Substitutions in a helical minibinder against a bacterial cytochrome c domain

The starting design is an 81-residue minibinder whose three helices all reach its target, a bacterial cytochrome c domain-containing protein. None of these binders has been made or assayed, so the structures and binding effects are all computed predictions.

The target sequence is: MRLPLAFLLLALVPGTSYAANPGKGGSLYAMHCASCHGTSGTSVMPGAPSFARGERLMQPDAQLLSSINAGKNAMPAYRGVLNDQDILDVIAHLRTLN

The starting binder is: QYPIADMVREAIANGIDPEKLREALRNQVRLHRERLAEVLAERAANGGEPDPEIEEIIRRVREGIELLEDELAELEELLAQ

The two are predicted to dock like this:
């Protein structure tokens, strides 16, 4: 019965995924976000959320993705600068700052 | 007051390529200037009537531009050495 084991192993191959990568998210955050939100998530710009205090993180990832894509209040839209996977990676990083 | 040069130096010490950081900061200034133009157009479309929410957004976007331009100037000075 060796054929079922080989079939099982093939079924366990992880698919190429849009799963978030917080390591890549950290690099993108440092490059694009930290100038206002702070390297450690303690905001340096008045009115920008401090992610180290969990501000604005009590939302589903889909809502955060939408806000970052479209912009909100004084934060500009990032559509066309970061793609959706980049933003999801950033969001995964943001959740490590609290 | 938080030293802006320390943020730039910290990013570089953490492995951010200084030329990519310069490009990113220039892009951040551009994005905030585009946001400012959007909000100013919104104010004009409102007939110039006072709207405290719109005025607060304008003030905060302008503060962000000043912060980013200061960071960019510090980085460009560092890179020119």
């Amino acid at each position: 019965m060796r054929l079922p084991l080989a079939f099982l192993l093939l079924a366990l191959v992880p698919g190429t995924s849009y799963a978030a990568n917080p390591g890549k998210g950290g690099s993108l955050y440092a490059m694009h976000c930290a100038s206002c939100h702070g390297t450690s998530g303690t905001s340096v710009m008045p009115g920008a959320p401090s992610f180290a205090r969990g501000e604005r993180l009590m939302q589903p990832d889909a809502q955060l993705l939408s806000s970052i894509n479209a912009g909100k209040n004084a934060m500009p839209a990032y559509r066309g600068v970061l793609n959706d996977q980049d933003i999801l990676d950033v969001i995964a990083h943001l959740r490590t700052l609290n | 007051q938080y030293p802006i040069a320390d943020m730039v130096r910290e990013a570089i010490a953490n492995g951010i390529d200084p030329e990519k950081l310069r490009e990113a900061l220039r892009n951040q200034v551009r994005l905030h200037r585009e946001r400012l133009a959007e909000v100013l157009a919104e104010r004009a479309a409102n007939g110039g009537e006072p709207d405290p929410e719109i005025e607060e957004i304008i003030r905060r976007v302008r503060e962000g531009i000043e912060l980013l331009e200061d960071e960019l100037a510090e980085l460009e000075e560092l890179l020119a050495q």

On binder helix 1, Met7 and Glu10 rest on target Ser35 and Thr39, and Ile16 in the following loop meets target Ala30. On helix 2, Ala24 lies against target Met31, while Gln28 hydrogen bonds to the target's Tyr78 and His32 backbone. Binder Leu31, His32 and Arg35 gather around target Pro76. Along helix 3, Ile57, Arg60, Val61, Leu67 and Glu71 meet target Asn73, Pro46, Ala74, Met45 and Ser35, respectively. Each mutant is built on and compared with the baseline, meaning the best design up to that point.

The first mutant is Met7Tyr, replacing the helix 1 methionine that leans on target Ser35. It is predicted to bind more tightly and becomes the baseline. The tyrosine covers target Ala34 and Ser35 and hydrogen bonds to the backbone of target Ala30, while binder Tyr2 picks up target Pro46. A broad ring with a polar tip probably suits this stretch of small residues, where the backbone is accessible.

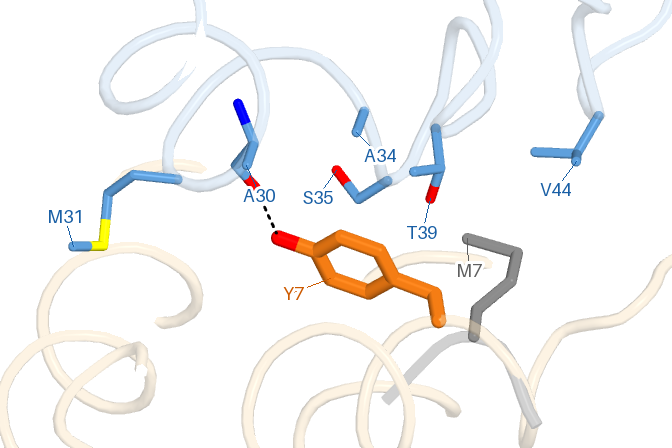
Met7Tyr, with the old side chain in gray, the new one in orange, and target residues including Ala30, Ala34 and Ser35 in blue. Dashes in these pictures mark polar contacts in a single prediction; the discussion ignores those that don't recur across predictions.

Glu10Ala/Leu31Phe changes the glutamate beside target Thr39 and the leucine nestled among target Pro76, Tyr78 and Val81. Predicted binding is much weaker. The mutant cannot be placed on the target with confidence, so there are no new contacts to interpret, and this pair alone cannot say which substitution is responsible.

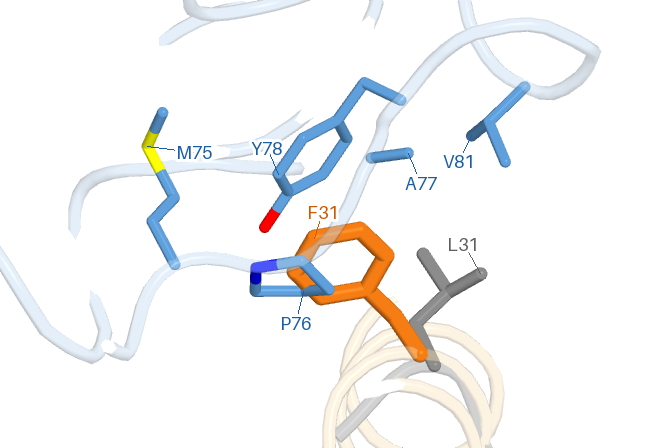
Leu31Phe from the double mutant, superimposed on the earlier design's pose near target Pro76, Tyr78 and Val81.

Leu21Tyr enlarges a helix 2 residue that only grazes target Met31. The substitution is predicted to be harmful. Tyrosine makes no more of Met31 than leucine does, but contacts shift elsewhere: binder Gln28 and Glu71 gain hydrogen bonds, Tyr7 loses its bond to target Ala30, and Tyr2 leaves target Val44 and Pro46. The extra bulk may alter how the binder seats.

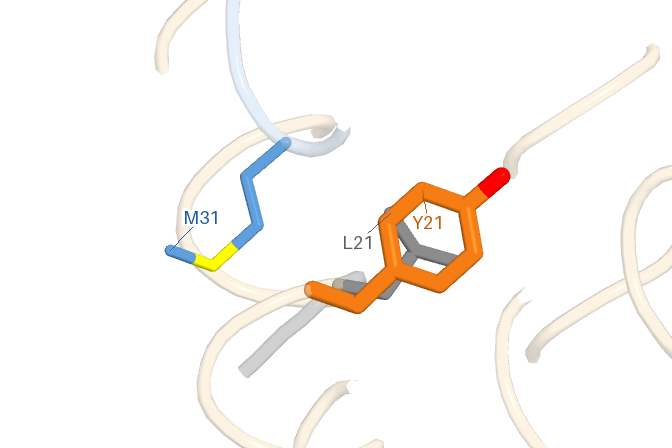
Leu21Tyr beside target Met31.

Arg60Tyr/Val61Leu alters neighbors on helix 3. The arginine hydrogen bonds to the backbone of target Pro46 and touches Gly47, and the valine sits on target Ala74. Predicted binding is essentially unchanged, and the pair is not kept. Tyr60 lies over target Pro46 and Gly47, Leu61 stays on Ala74, and binder Ile4 takes over from Tyr2 at target Val44. The substitutions could both be neutral, or they could cancel.

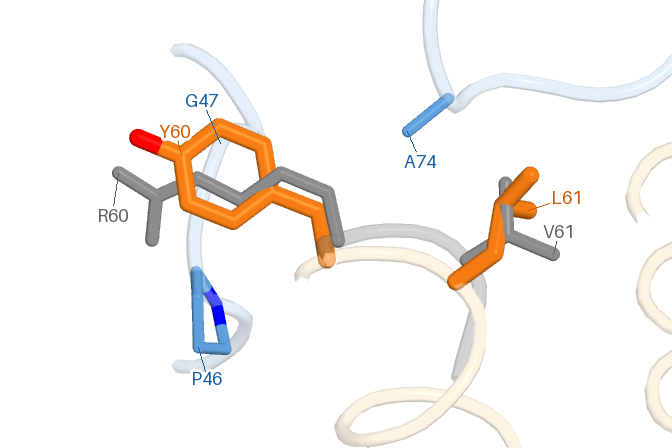
Arg60Tyr/Val61Leu with target Pro46, Gly47 and Ala74.

Leu31Phe now comes alone, at the leucine that contacts target Pro76, Tyr78 and Val81. This mutant is predicted to bind far more weakly. The ring keeps Pro76 and Val81 but loses Tyr78, and binder Tyr2 comes away from target Val44 and Pro46. The site seems to fit a branched aliphatic side chain better than a large flat one, and this substitution could be enough to explain the Glu10Ala/Leu31Phe result.

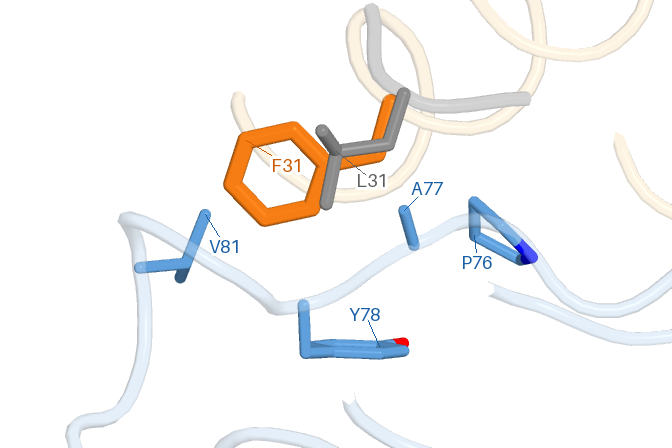
Leu31Phe among target Pro76, Ala77, Tyr78 and Val81.

Leu67Asp puts an acid on helix 3 where, in the baseline, leucine rests against target Cys36. Predicted binding is weaker. The aspartate gives up that contact and merely skims target Met45. It is probably too short to fill the space, and its charge would be poorly accommodated beside these sulfur-containing, largely nonpolar residues.

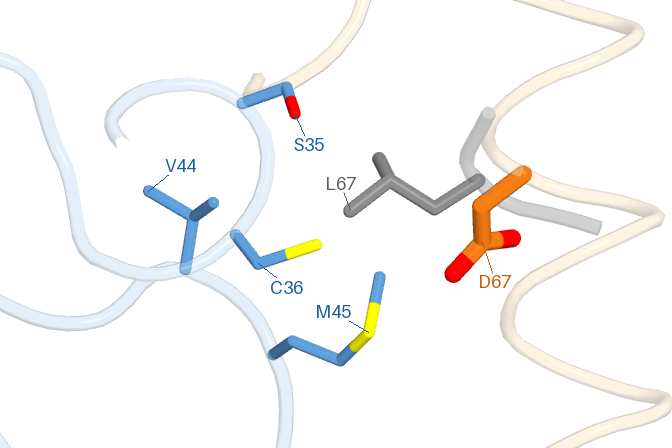
Leu67Asp near target Cys36 and Met45.

Arg60Tyr by itself replaces the arginine that touches target Gly47 and bonds to the Pro46 backbone. It is predicted to be helpful and joins Tyr7 in the baseline. The ring lies across Pro46 and Gly47, while binder Gln28 shifts from target Tyr78 toward target His32 and Ser35. The gain might come from the ring or from removing the arginine. Either way, Val61Leu appears to have offset it in the earlier pair.

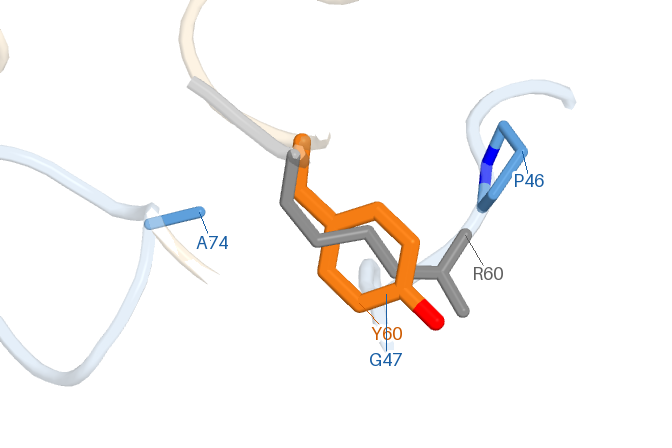
Arg60Tyr with target Pro46, Gly47 and Ala74.

Lys20Glu reverses the charge of a helix 2 residue lying against target Met31. It is predicted to be harmless but no help, so lysine stays. The glutamate scarcely reaches Met31, which suggests that neither this contact nor the sign of the charge matters much.

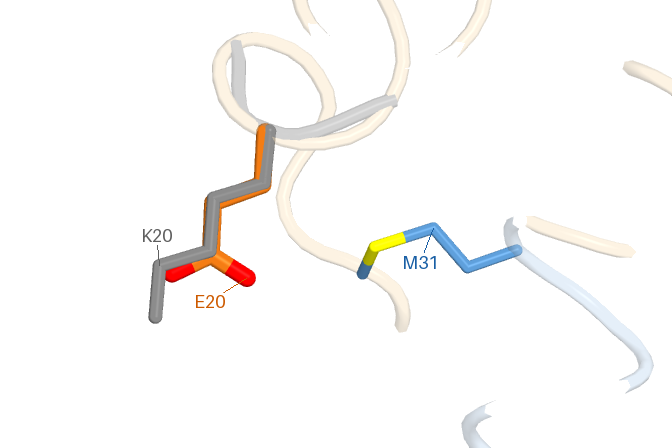
Lys20Glu beside target Met31.

His32Asn/Ile57Met changes the binder histidine on target Pro76 and the isoleucine on target Asn73. The mutant is predicted to bind much more weakly. Both new residues keep the same partners, so the contacts do not explain the drop, and neither substitution can be singled out.

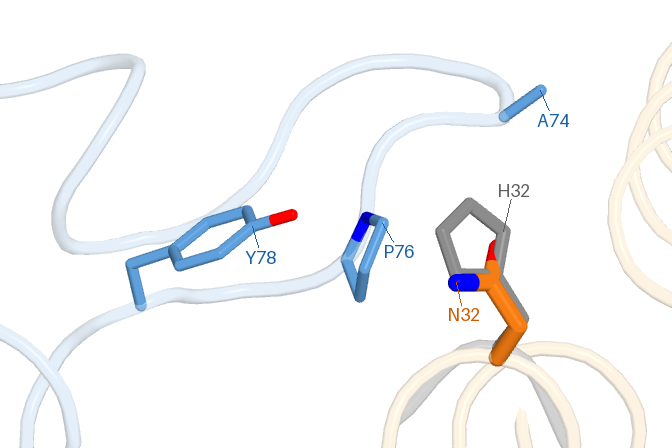
His32Asn from the double mutant, with target Ala74, Pro76 and Tyr78.

Tyr7Phe removes the hydroxyl from the tyrosine that covers target Ala34 and Ser35 and bonds to the Ala30 backbone. Predicted binding is weaker. Phenylalanine still lies on Ala34 and Ser35 but cannot form the hydrogen bond, a fairly clean indication that the hydroxyl contributes to tyrosine's advantage here.

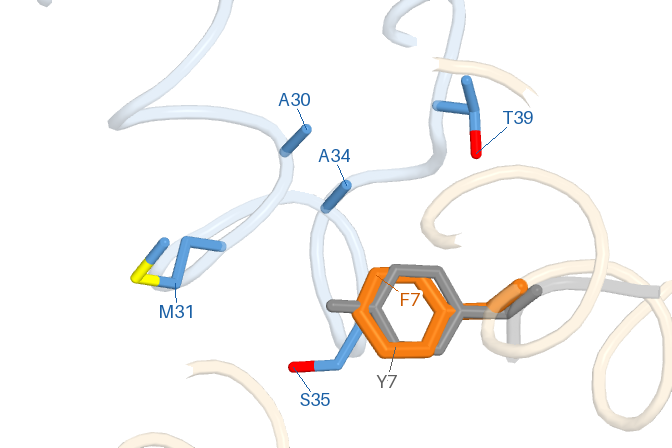
Tyr7Phe near target Ala30, Ala34 and Ser35.

Leu68Phe enlarges a helix 3 residue in marginal contact with target Ser35 and Cys36. Predicted binding stays about level, and the baseline keeps leucine. The ring does settle onto both residues, but binder Leu67 loses target Cys36, and binder Gln28 swings back to target Tyr78. This looks like an exchange of contacts with little net gain.

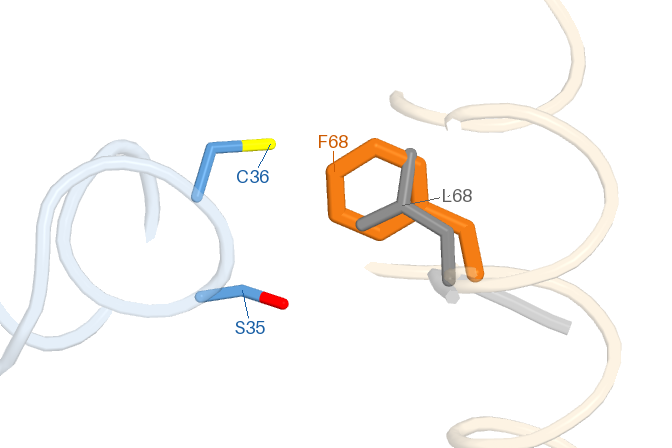
Leu68Phe beside target Ser35 and Cys36.

Tyr60Glu swaps the ring lying on target Pro46 and Gly47 for an acid. The mutant is predicted to bind about as tightly as the baseline, which retains tyrosine. Glutamate only brushes target Met45, Pro46, Gly47 and Ala74, and binder Gln28 returns to target Tyr78. Since the ring is dispensable, the earlier gain may owe more to losing arginine, perhaps its positive charge, than to aromatic packing.

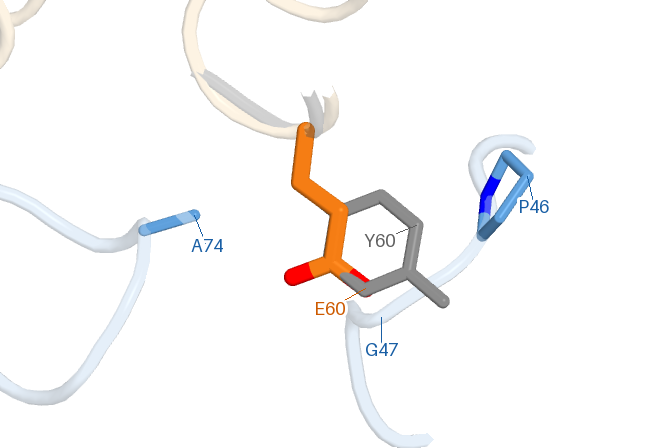
Tyr60Glu with target Pro46, Gly47 and Ala74.

Arg35Lys changes the helix 2 arginine that bonds to the backbone of target Asn73 and leans on Pro76. It is predicted to be neutral and is not carried forward. Lysine preserves both interactions and also touches target Ala74, so either long, basic side chain seems able to do the job.

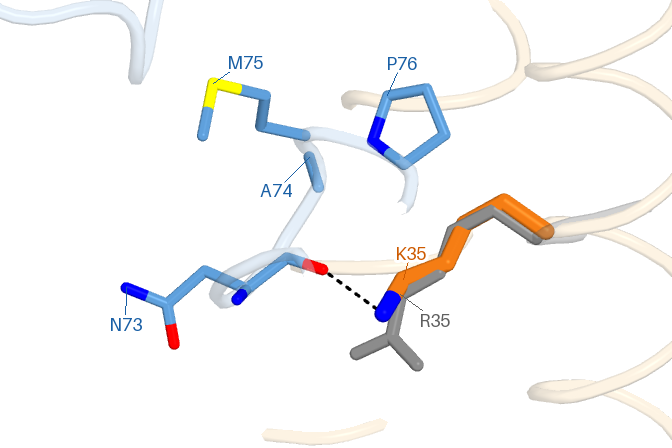
Arg35Lys along target Asn73, Ala74, Met75 and Pro76.

Glu63Tyr replaces a helix 3 glutamate that just reaches target Pro46. Predicted binding hardly moves, and glutamate remains. The tyrosine makes fuller contact with target Met45 and Pro46, but covering more of this loop apparently adds little.

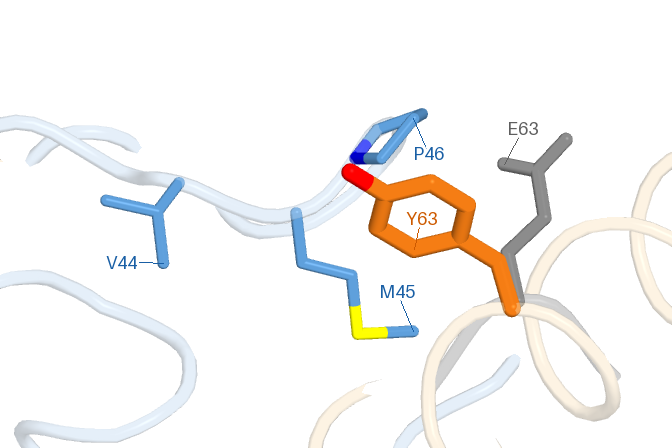
Glu63Tyr near target Val44, Met45 and Pro46.

Gln28Phe replaces a glutamine that, in the baseline, rests on target His32 and hydrogen bonds to target Ser35 and to the backbone of target Met31 and His32. The substitution is predicted to be very harmful, and no reliable bound arrangement emerges. Phenylalanine's side chain can make none of those bonds, and it probably crowds the site while leaving polar target groups without a partner.

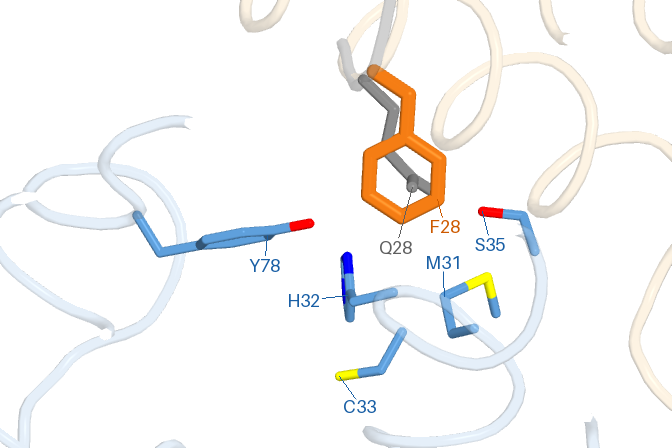
Gln28Phe with target Met31, His32, Ser35 and Tyr78.

Ala11Val/His32Phe changes a helix 1 alanine with no consistent target contact, together with the binder histidine on target Pro76. Predicted binding is stronger, and both substitutions enter the baseline. Val11 reaches target Ala30, and Phe32 stays on Pro76. Binder Tyr7, Ile16 and Leu21 also gain contact with target Thr39, Ser27 and Met31, respectively. Valine may fill a gap and phenylalanine may offer the proline a more hydrophobic face, but their contributions cannot be separated.

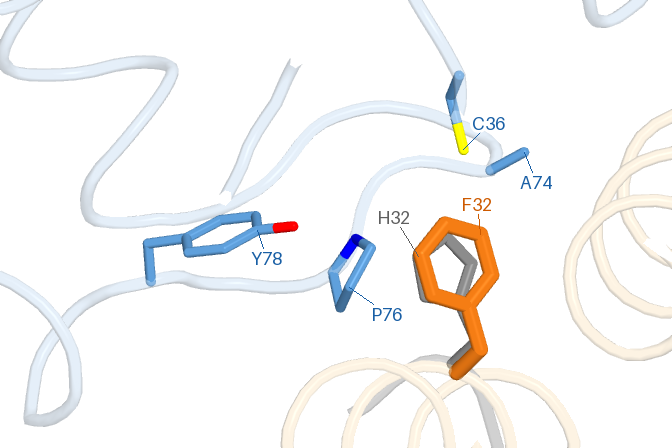
His32Phe from the double mutant, with target Cys36, Ala74, Pro76 and Tyr78.

Ile16Pro alters the binder loop residue that now sits on target Ser27. The mutant is predicted to bind more weakly. Proline contacts target Met31 instead, and binder Phe32 picks up target Met45. Losing the isoleucine's reach, or constraining the loop backbone, may cost more than those contacts return.

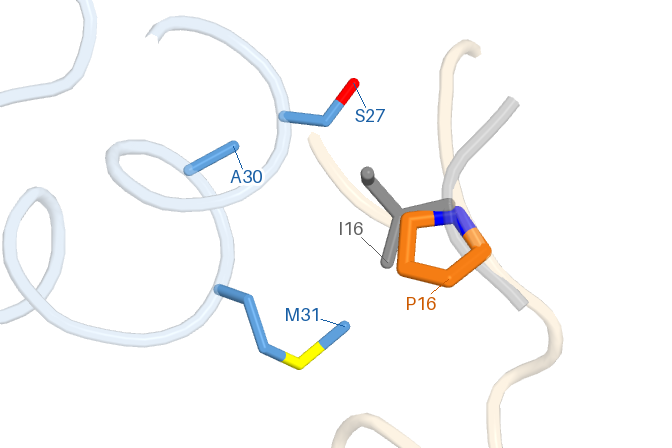
Ile16Pro near target Ser27, Ala30 and Met31.

The best design overall is Met7Tyr/Ala11Val/His32Phe/Arg60Tyr. It is predicted to bind far more tightly than the starting design, and its interface is modelled with confidence.

Its sequence is: QYPIADYVREVIANGIDPEKLREALRNQVRLFRERLAEVLAERAANGGEPDPEIEEIIRYVREGIELLEDELAELEELLAQ

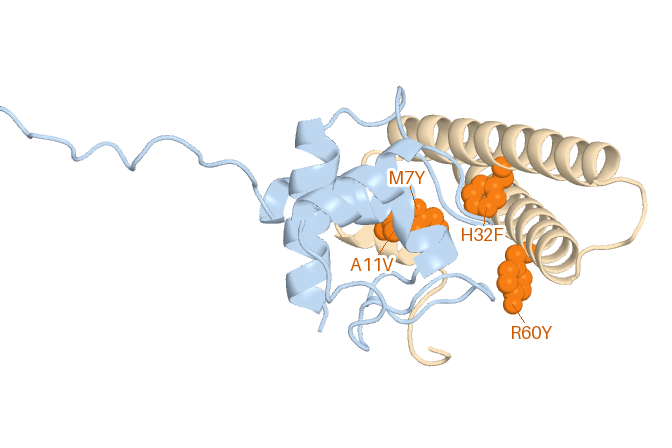
The whole final complex, with the target in pale blue, the binder in pale orange, and the side chains of Met7Tyr/Ala11Val/His32Phe/Arg60Tyr as orange spheres.

For this target, the predictions favor well-fitted nonpolar side chains combined with hydrogen bonds to accessible backbone. Against the target's helical stretch from Ala30 to Cys36, they favor tyrosine with its hydroxyl at binder position 7, a hydrogen-bonding glutamine at 28 and a nonpolar leucine at 67. Around target Pro76, they favor leucine at binder position 31, with either arginine or lysine at 35 to reach the target's Asn73 backbone. Binder Val11 and Phe32 are favored as a pair. At binder position 60, facing target Pro46 and Gly47, tyrosine is preferred to arginine, though glutamate does about as well as tyrosine.

The predictions argue most strongly against phenylalanine at binder positions 28 and 31 and against the His32Asn/Ile57Met pair. They also disfavor phenylalanine at 7, proline at 16, tyrosine at 21, aspartate at 67 and probably leucine at 61. Aromatic rings at 63 and 68 touch more of the target without improving predicted binding, so added contact is not enough by itself to make a better design.